How does a protein hold on to a surface that is greasy in some places, charged in others, and elsewhere offers mostly small polar groups and bare backbone? That is the problem posed by this site on a helix-turn-helix protein from Actinomycetes.

The target sequence: MNHSQWKTRRTRALLGEEVEVSEAYVEAGYAFALGQAVYDRRTALGLSQAELARRAGMTQPQISNIESGGTVPTLALLARLTRALDASLNIALDDDRSSFSFTPHAAA

The starting binder, an 85-residue minibinder that faces it with two helices: PSEEEIKEIIIEIIIEMIEILLKILEELKKIIEEKEKRKAEYEKMPGDEEAGKKIEELDEELFGLRGIIKSIERILRILYKLLKQ

Here is the predicted structure of the unmutated complex.
Amino acid sequence: MNHSQWKTRRTRALLGEEVEVSEAYVEAGYAFALGQAVYDRRTALGLSQAELARRAGMTQPQISNIESGGTVPTLALLARLTRALDASLNIALDDDRSSFSFTPHAAA
Amino acid sequence: PSEEEIKEIIIEIIIEMIEILLKILEELKKIIEEKEKRKAEYEKMPGDEEAGKKIEELDEELFGLRGIIKSIERILRILYKLLKQ
């Protein structure tokens, strides 16, 4: 195998990894953004993870895994979590940037 | 050095950077796995105040590590884009 063929094979192997890296970046972005948003809203309410879990009908490990940036829950769990945080959830999904924000309910 | 030789050097640097970053990602994922194991041990003690504090400490560490991974993955996307032009 000559030098040019070696580089071509090496480059093809690395390009095979590209799709996985790109998908991981997007997925990690969702989880990271949600984790920050949940942490911020929970602490603003003065709740522990255990207290939030009870309000949402979830377990503390579920809250911990979300806040650590490890997972994005199902839509059903997100709806329960949003209600427990007394807020509206705004989600923007973008290839490079995803955002989650909890907007407090107006007093009414 | 010719324009073609310079371009080949740049491509080799990009490939080496990608390989290094992929190795760093793998090591960071191993560290995350170890911390998740530690967290799971504390989660076996519901209601324990000290275990709860340890879980929150690990959550901060995991969040930071995942942020680093996200930044590395962003850099990798840029490098792959440069490699393909």

Every structure and every effect on binding described here comes from computation, not experiment. Each variant is made from the best design so far, the incumbent, and compared with it.

Arg77, on the binder's second helix, rests against the target's Ser22 and Tyr25. Would you say that after R77L the binder attaches better than before?

Prediction: Yes, it is expected to attach better, and the swap is kept. Leu77 retains both neighbours and adds the target's Val21. A compact hydrocarbon probably suits a valine and an aromatic ring better than a long, charged side chain does.

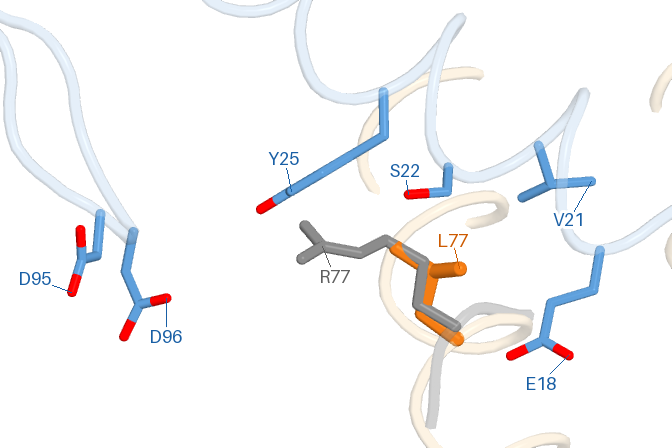
R77L beside the target's Val21, Ser22 and Tyr25, with the old side chain gray, the new one orange and target residues blue. These views use one predicted model apiece and draw its polar contacts as dashes; the text goes by what most predictions agree on, which may be fewer bonds.

One turn back, the binder's Glu73 lies against the target's Val21, Ala24 and Tyr25. How does E73Y alter the way the binder recognises the target?

Prediction: Modelled recognition improves, and this variant becomes the incumbent. Tyr73 covers the target's Ala24, Tyr25 and Ala28. The binder's Tyr80 gains the target's Val21, while contacts with target Glu17 and Trp6 lapse. Small alanines plausibly leave a shelf that a ring covers better than a carboxylate.

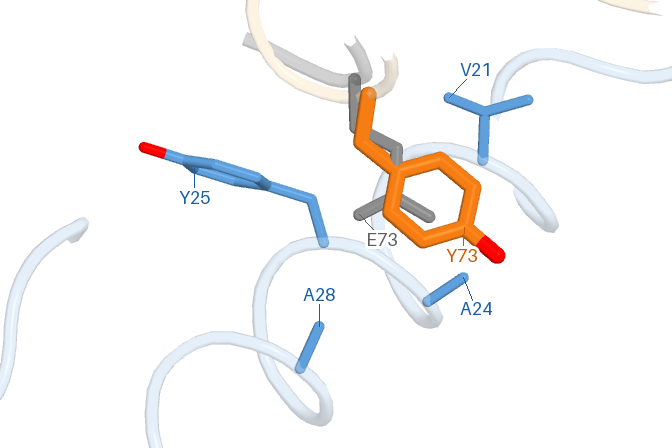
E73Y with the target's Val21, Ala24, Tyr25 and Ala28.

Glu56, earlier in the binder's second helix, forms a salt bridge with the target's Arg42 and leans on its Gln49, hydrogen bonding to that residue's backbone. Is the E56D variant a poorer binder than the incumbent?

Prediction: Yes, it is computed to be poorer, and is set aside. Asp56, one carbon shorter, only grazes the target's Gln49 and Gln60, and the binder's Asp59 slips off target Ser68. Lost reach is a tempting explanation, but the cost could instead lie in aspartate's poor fit to a helix.

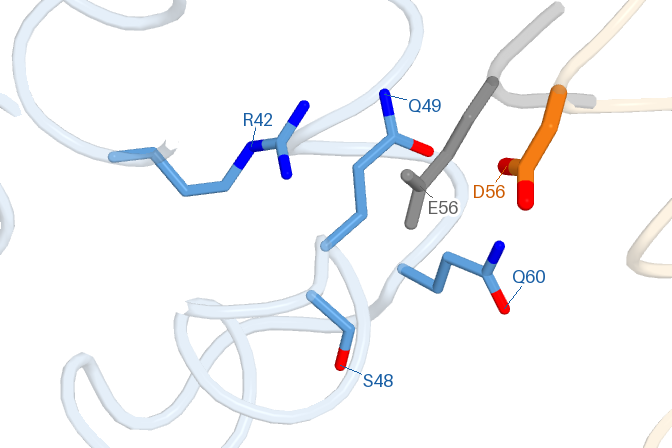
E56D near the target's Arg42, Gln49 and Gln60.

Midway along that helix, the binder's Phe63 nestles among the target's Phe32, Gly35, Gln36 and Ser68. Does the binder attach better after F63T?

Prediction: No, it is expected to attach far less well, so Phe63 stays. The variant cannot be placed reliably on the target. Threonine is presumably too small and polar to fill the space that the ring occupies.

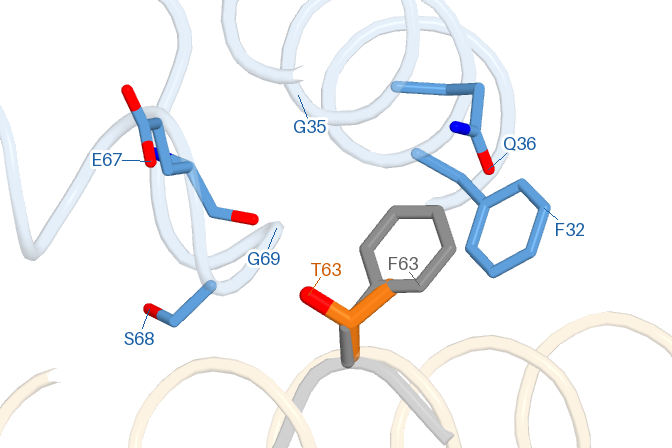
F63T laid onto the incumbent's pose, with the target's Phe32, Gly35, Gln36 and Ser68.

Ile11, on the binder's first helix, makes no lasting contact with the target. What does I11T do to recognition?

Prediction: Modelled recognition worsens greatly, and the incumbent stands. Thr11 has no lasting partner either, and the distant binder residue Tyr73 loses the target's Ala28. The contacts hardly explain so large a drop; perhaps isoleucine supports the binder's own fold.

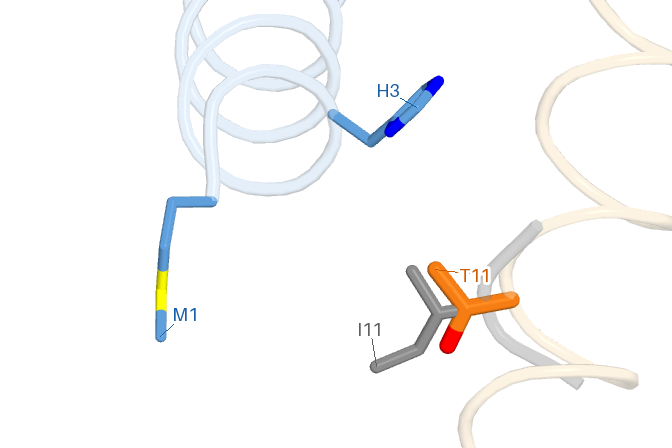
I11T with the target's Met1 and His3.

The binder's Glu4, on the first helix, has no stable partner on the target. Its Arg66, on the second, hydrogen bonds to both backbone and side chain of the target's Ser68 and lies along the Gly69 and Gly70 loop beyond. Is E4Q+R66L a poorer binder than the incumbent?

Prediction: Yes, far poorer in the model, and neither swap is kept. No dependable bound arrangement emerges. Suspicion falls on leucine, whose side chain cannot hydrogen bond, although this pair does not separate the two effects.

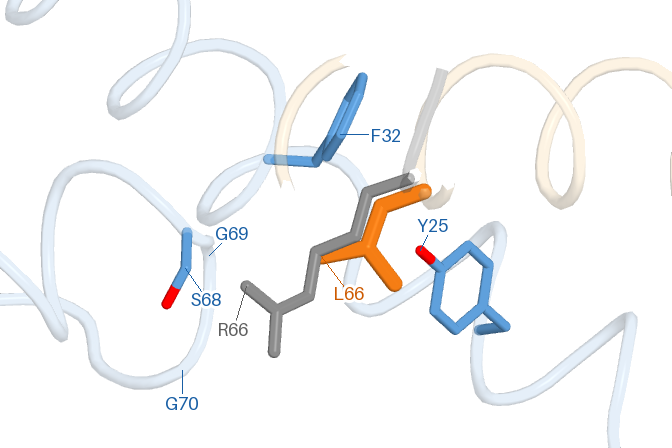
R66L near the target's Ser68, Gly69 and Gly70.

Glu43, late in the binder's first helix, touches the target's Pro61. Can you tell whether the binder attaches better after E43H?

Prediction: Yes, computed attachment is better, and the swap carries forward. His43 contacts the target's Gln60 as well as Pro61. A flat, largely neutral ring may settle against proline more comfortably than an acid does.

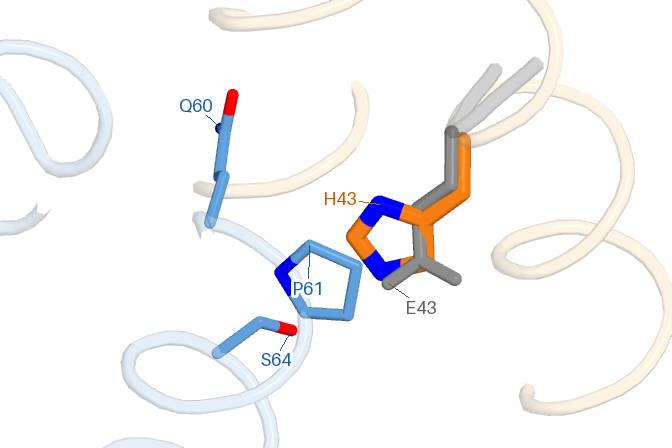
E43H with the target's Gln60, Pro61 and Ser64.

Ile55, on the binder's second helix, just brushes the target's Gln49, Gln60 and Ser64. How does I55Y change recognition?

Prediction: Recognition is expected to worsen sharply, so Ile55 remains. Tyr55 skims those same residues and the target's Pro61. Although the binder's Glu12 gains target Lys7, its His43 loses target Gln60, and its Glu56 loses both salt bridge and hydrogen bond. The larger side chain may disturb its neighbours without finding a snug place itself.

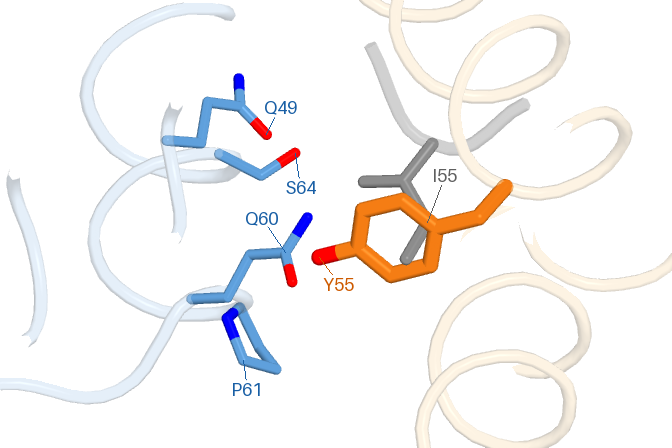
I55Y among the target's Gln49, Gln60, Pro61 and Ser64.

Return to the binder's Arg66, bonded to the target's Ser68 beside the glycine loop. Does R66E make a poorer binder than the incumbent?

Prediction: Yes, a far poorer one by computation, and it is dropped. The model finds no trustworthy placement, and this time position 66 alone has changed. Backbone carbonyls at the end of a helix favour hydrogen bond donors and positive charge, so glutamate is probably a mismatch here.

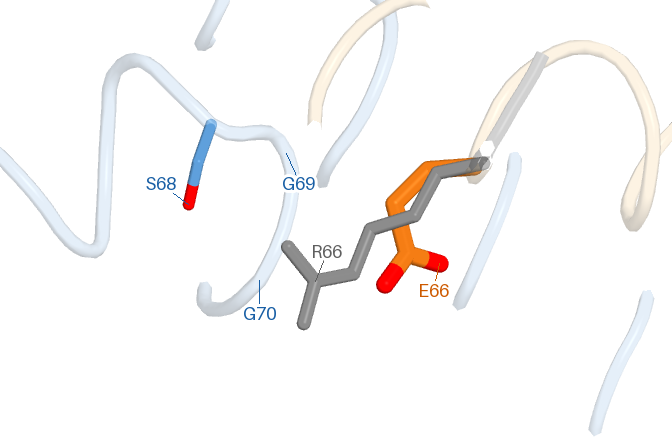
R66E laid onto the incumbent's pose, beside the target's Ser68, Gly69 and Gly70.

The binder's Glu56 still engages the target's Arg42 and Gln49. Would you expect better attachment after E56Y?

Prediction: No, modelled attachment is about as before, and the incumbent stays. Tyr56 merely grazes the target's Tyr39. The binder's Lys39 gains a hydrogen bond to target Ser68, while its Leu62, Phe63 and Tyr73 each lose a contact. The salt bridge appears to be dispensable.

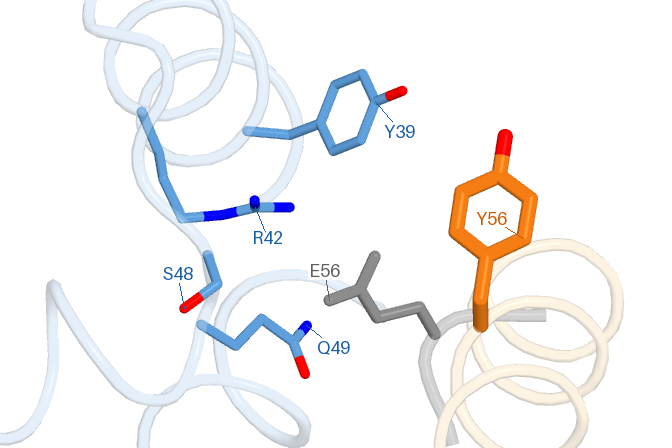
E56Y with the target's Tyr39, Arg42 and Gln49.

Now reverse the charge of that same binder glutamate, opposite the target's Arg42 and Gln49. How does E56R affect recognition?

Prediction: Computed recognition is essentially unchanged, so Glu56 is retained. Arg56 finds no steady partner, and the shifts elsewhere match those seen with tyrosine. Since both swaps give up the salt bridge at no evident cost, the earlier penalty probably reflects something particular to aspartate.

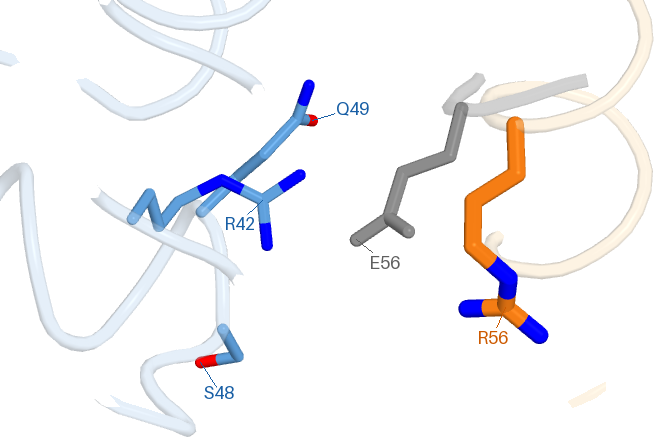
E56R near the target's Arg42, Ser48 and Gln49.

The binder's His43 sits against the target's Gln60 and Pro61. Is the H43Y variant a poorer binder than the incumbent?

Prediction: No, it is expected to be equivalent, and His43 stays. Tyr43 keeps the target's Pro61 and trades Gln60 for a hydrogen bond to its Ser64. Either ring seems to serve, which suggests that the advantage over glutamate lies in a flat face or in shedding the negative charge.

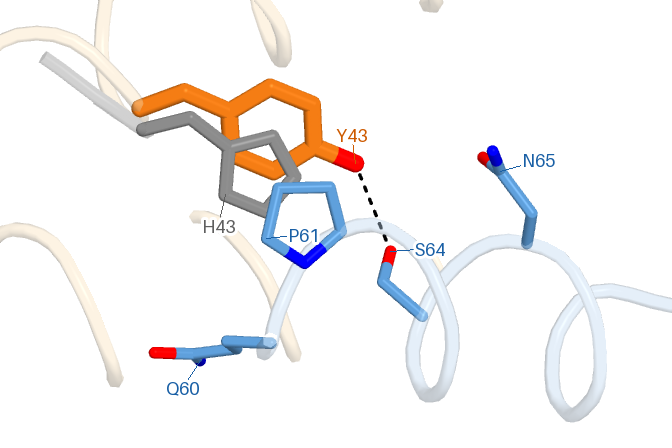
H43Y with the target's Gln60, Pro61 and Ser64.

Glu36, on the binder's first helix, makes only glancing contact with the target's Asn65 and Ser68. After E36F, does the binder attach better than before?

Prediction: No, computed attachment is much weaker, and the swap is discarded. There is no reliable complex from which to read new contacts. A bulky, nonpolar ring might crowd this polar patch, where the binder's Lys39 makes hydrogen bonds, but that is conjecture.

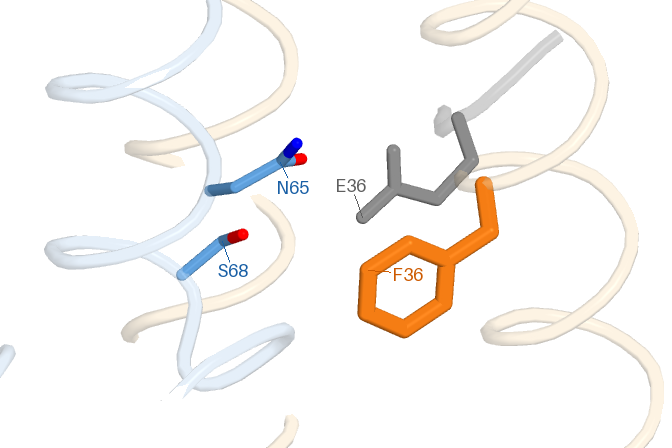
E36F beside the target's Asn65 and Ser68.

On the binder's second helix, Gly52 scarcely reaches the target's Gln60, and Arg74 leans on the target's Tyr25. How does G52D+R74A alter recognition?

Prediction: Modelled recognition improves, and both swaps enter the incumbent. Asp52 hydrogen bonds to the target's Gln60, and Ala74 still touches its Tyr25. The binder's Lys39 gains a bond to target Ser68, while its Glu56 lets go of target Arg42 and Gln49. The new bonds may help, as may trimming a flexible charge beside a ring, but neither swap can be credited alone.

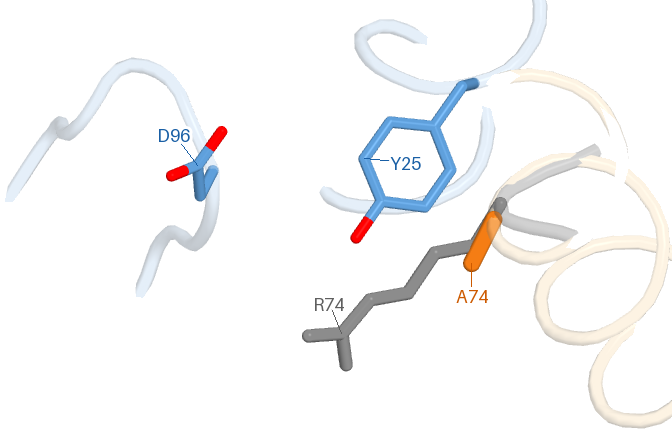
R74A with the target's Tyr25 and Asp96.

The binder's Arg66 holds the target's Ser68 by backbone and side chain and covers its Gly69 and Gly70. Is R66K, which keeps the positive charge, a poorer binder than the incumbent?

Prediction: Yes, it is expected to be far poorer, so arginine stays. Lys66 keeps only the backbone bond to target Ser68 and the contact with Gly69. The binder's Glu56 regains its partners, but its His43 and Asp52 lose target Gln60, and its Lys39 loses target Asn65. Charge alone seems insufficient: arginine's flat group with several donors probably supplies what lysine, glutamate and leucine cannot.

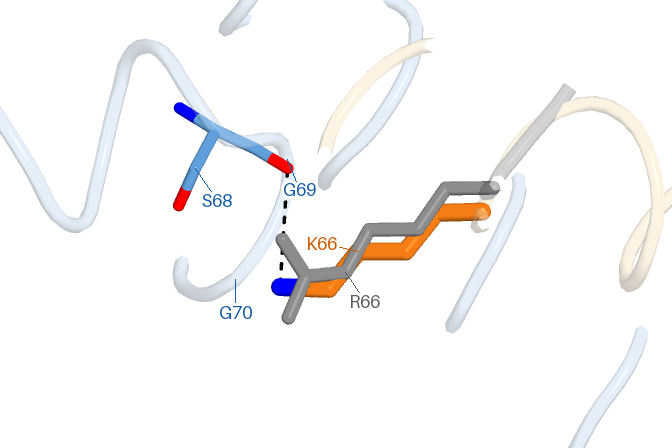
R66K against the target's Ser68, Gly69 and Gly70.

Late in the second helix, the binder's Tyr80 contacts the target's Leu14, Leu15, Glu18 and Val21, and hydrogen bonds to the Leu14 backbone. Would you say the binder attaches better after Y80F?

Prediction: No, about as before in the model, and Tyr80 remains. Phe80 lacks the hydrogen bond but lies against the target's Leu14, Glu17, Glu18 and Val21, and the binder's Tyr73 also picks up that valine. The ring probably matters more than its hydroxyl.

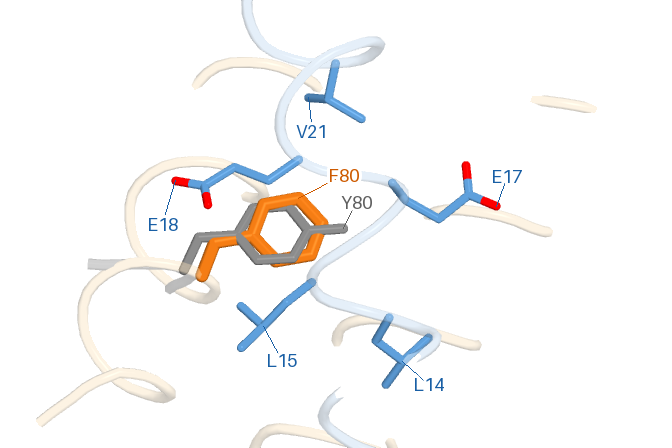
Y80F among the target's Leu14, Leu15, Glu17, Glu18 and Val21.

On the same helix, the binder's Gly67 lightly brushes the target's Phe32, while its Lys84 touches target Leu15 and forms a salt bridge with target Glu18. What does G67K+K84R do to recognition?

Prediction: Computed recognition worsens, and neither swap is adopted. Lys67 now rests on the target's Phe32, Arg84 keeps the salt bridge, and the binder's Leu83 takes over the contact with target Leu15. These contacts do not explain the decline, and either swap could be responsible.

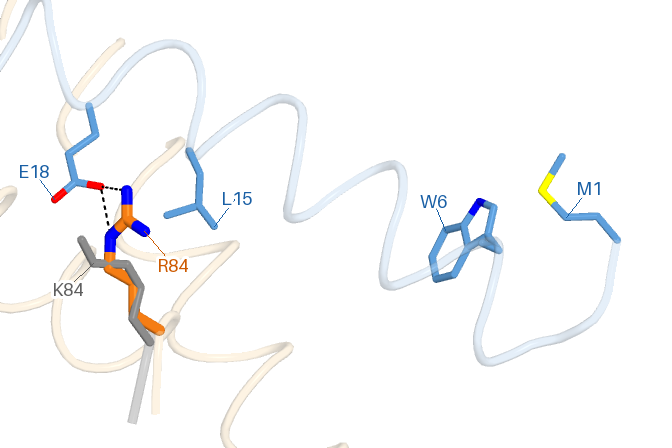
K84R with the target's Trp6, Leu15 and Glu18.

The best design overall therefore carries E43H+G52D+E73Y+R74A+R77L. It is predicted to bind far better than the start, and its interface is modelled with confidence.

Its sequence: PSEEEIKEIIIEIIIEMIEILLKILEELKKIIEEKEKRKAEYHKMPGDEEADKKIEELDEELFGLRGIIKSIYAILLILYKLLKQ

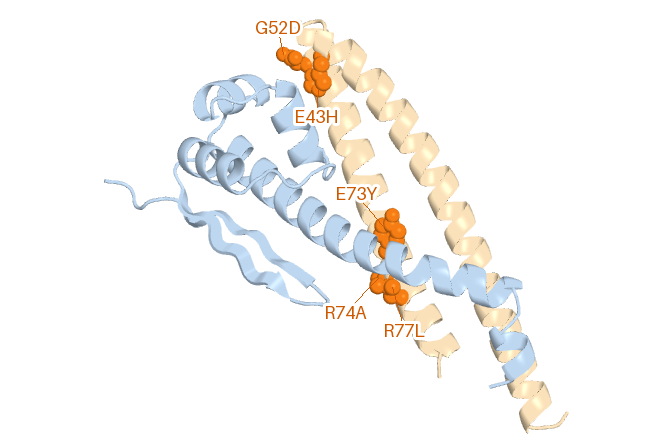
The whole final complex, with the target pale blue, the binder pale orange and the side chains that differ from the start as orange spheres.

So what does this target want from a binder? At the centre, the predictions favour a phenyl ring at binder position 63, against the target's Phe32, and arginine at 66, against the target's Ser68 and glycine loop. Along the target helix from Val21 to Ala28 they favour uncharged packing, with tyrosine at binder position 73 and leucine at 77, and either tyrosine or phenylalanine at 80. A ring at binder position 43 suits the target's Pro61, and aspartate at 52 with alanine at 74 is favoured as a pair.

The modelled interface also includes hydrogen bonds from the binder's Lys39 and Asp59 around target Ser64, salt bridges from its Glu12 and Glu19 to target Arg10, and its Ile15 and Ile18 against target Leu14, though no variant tests these positions.

The predictions argue against replacing the binder's Arg66, even with lysine, and against threonine at 63 or 11, phenylalanine at 36, tyrosine at 55 and the pair G67K+K84R. Binder position 56 tolerates glutamate, tyrosine or arginine, but aspartate is disfavoured there. In short, they favour rings and hydrocarbon where the target offers a nonpolar face, and caution with added bulk beside its polar patch.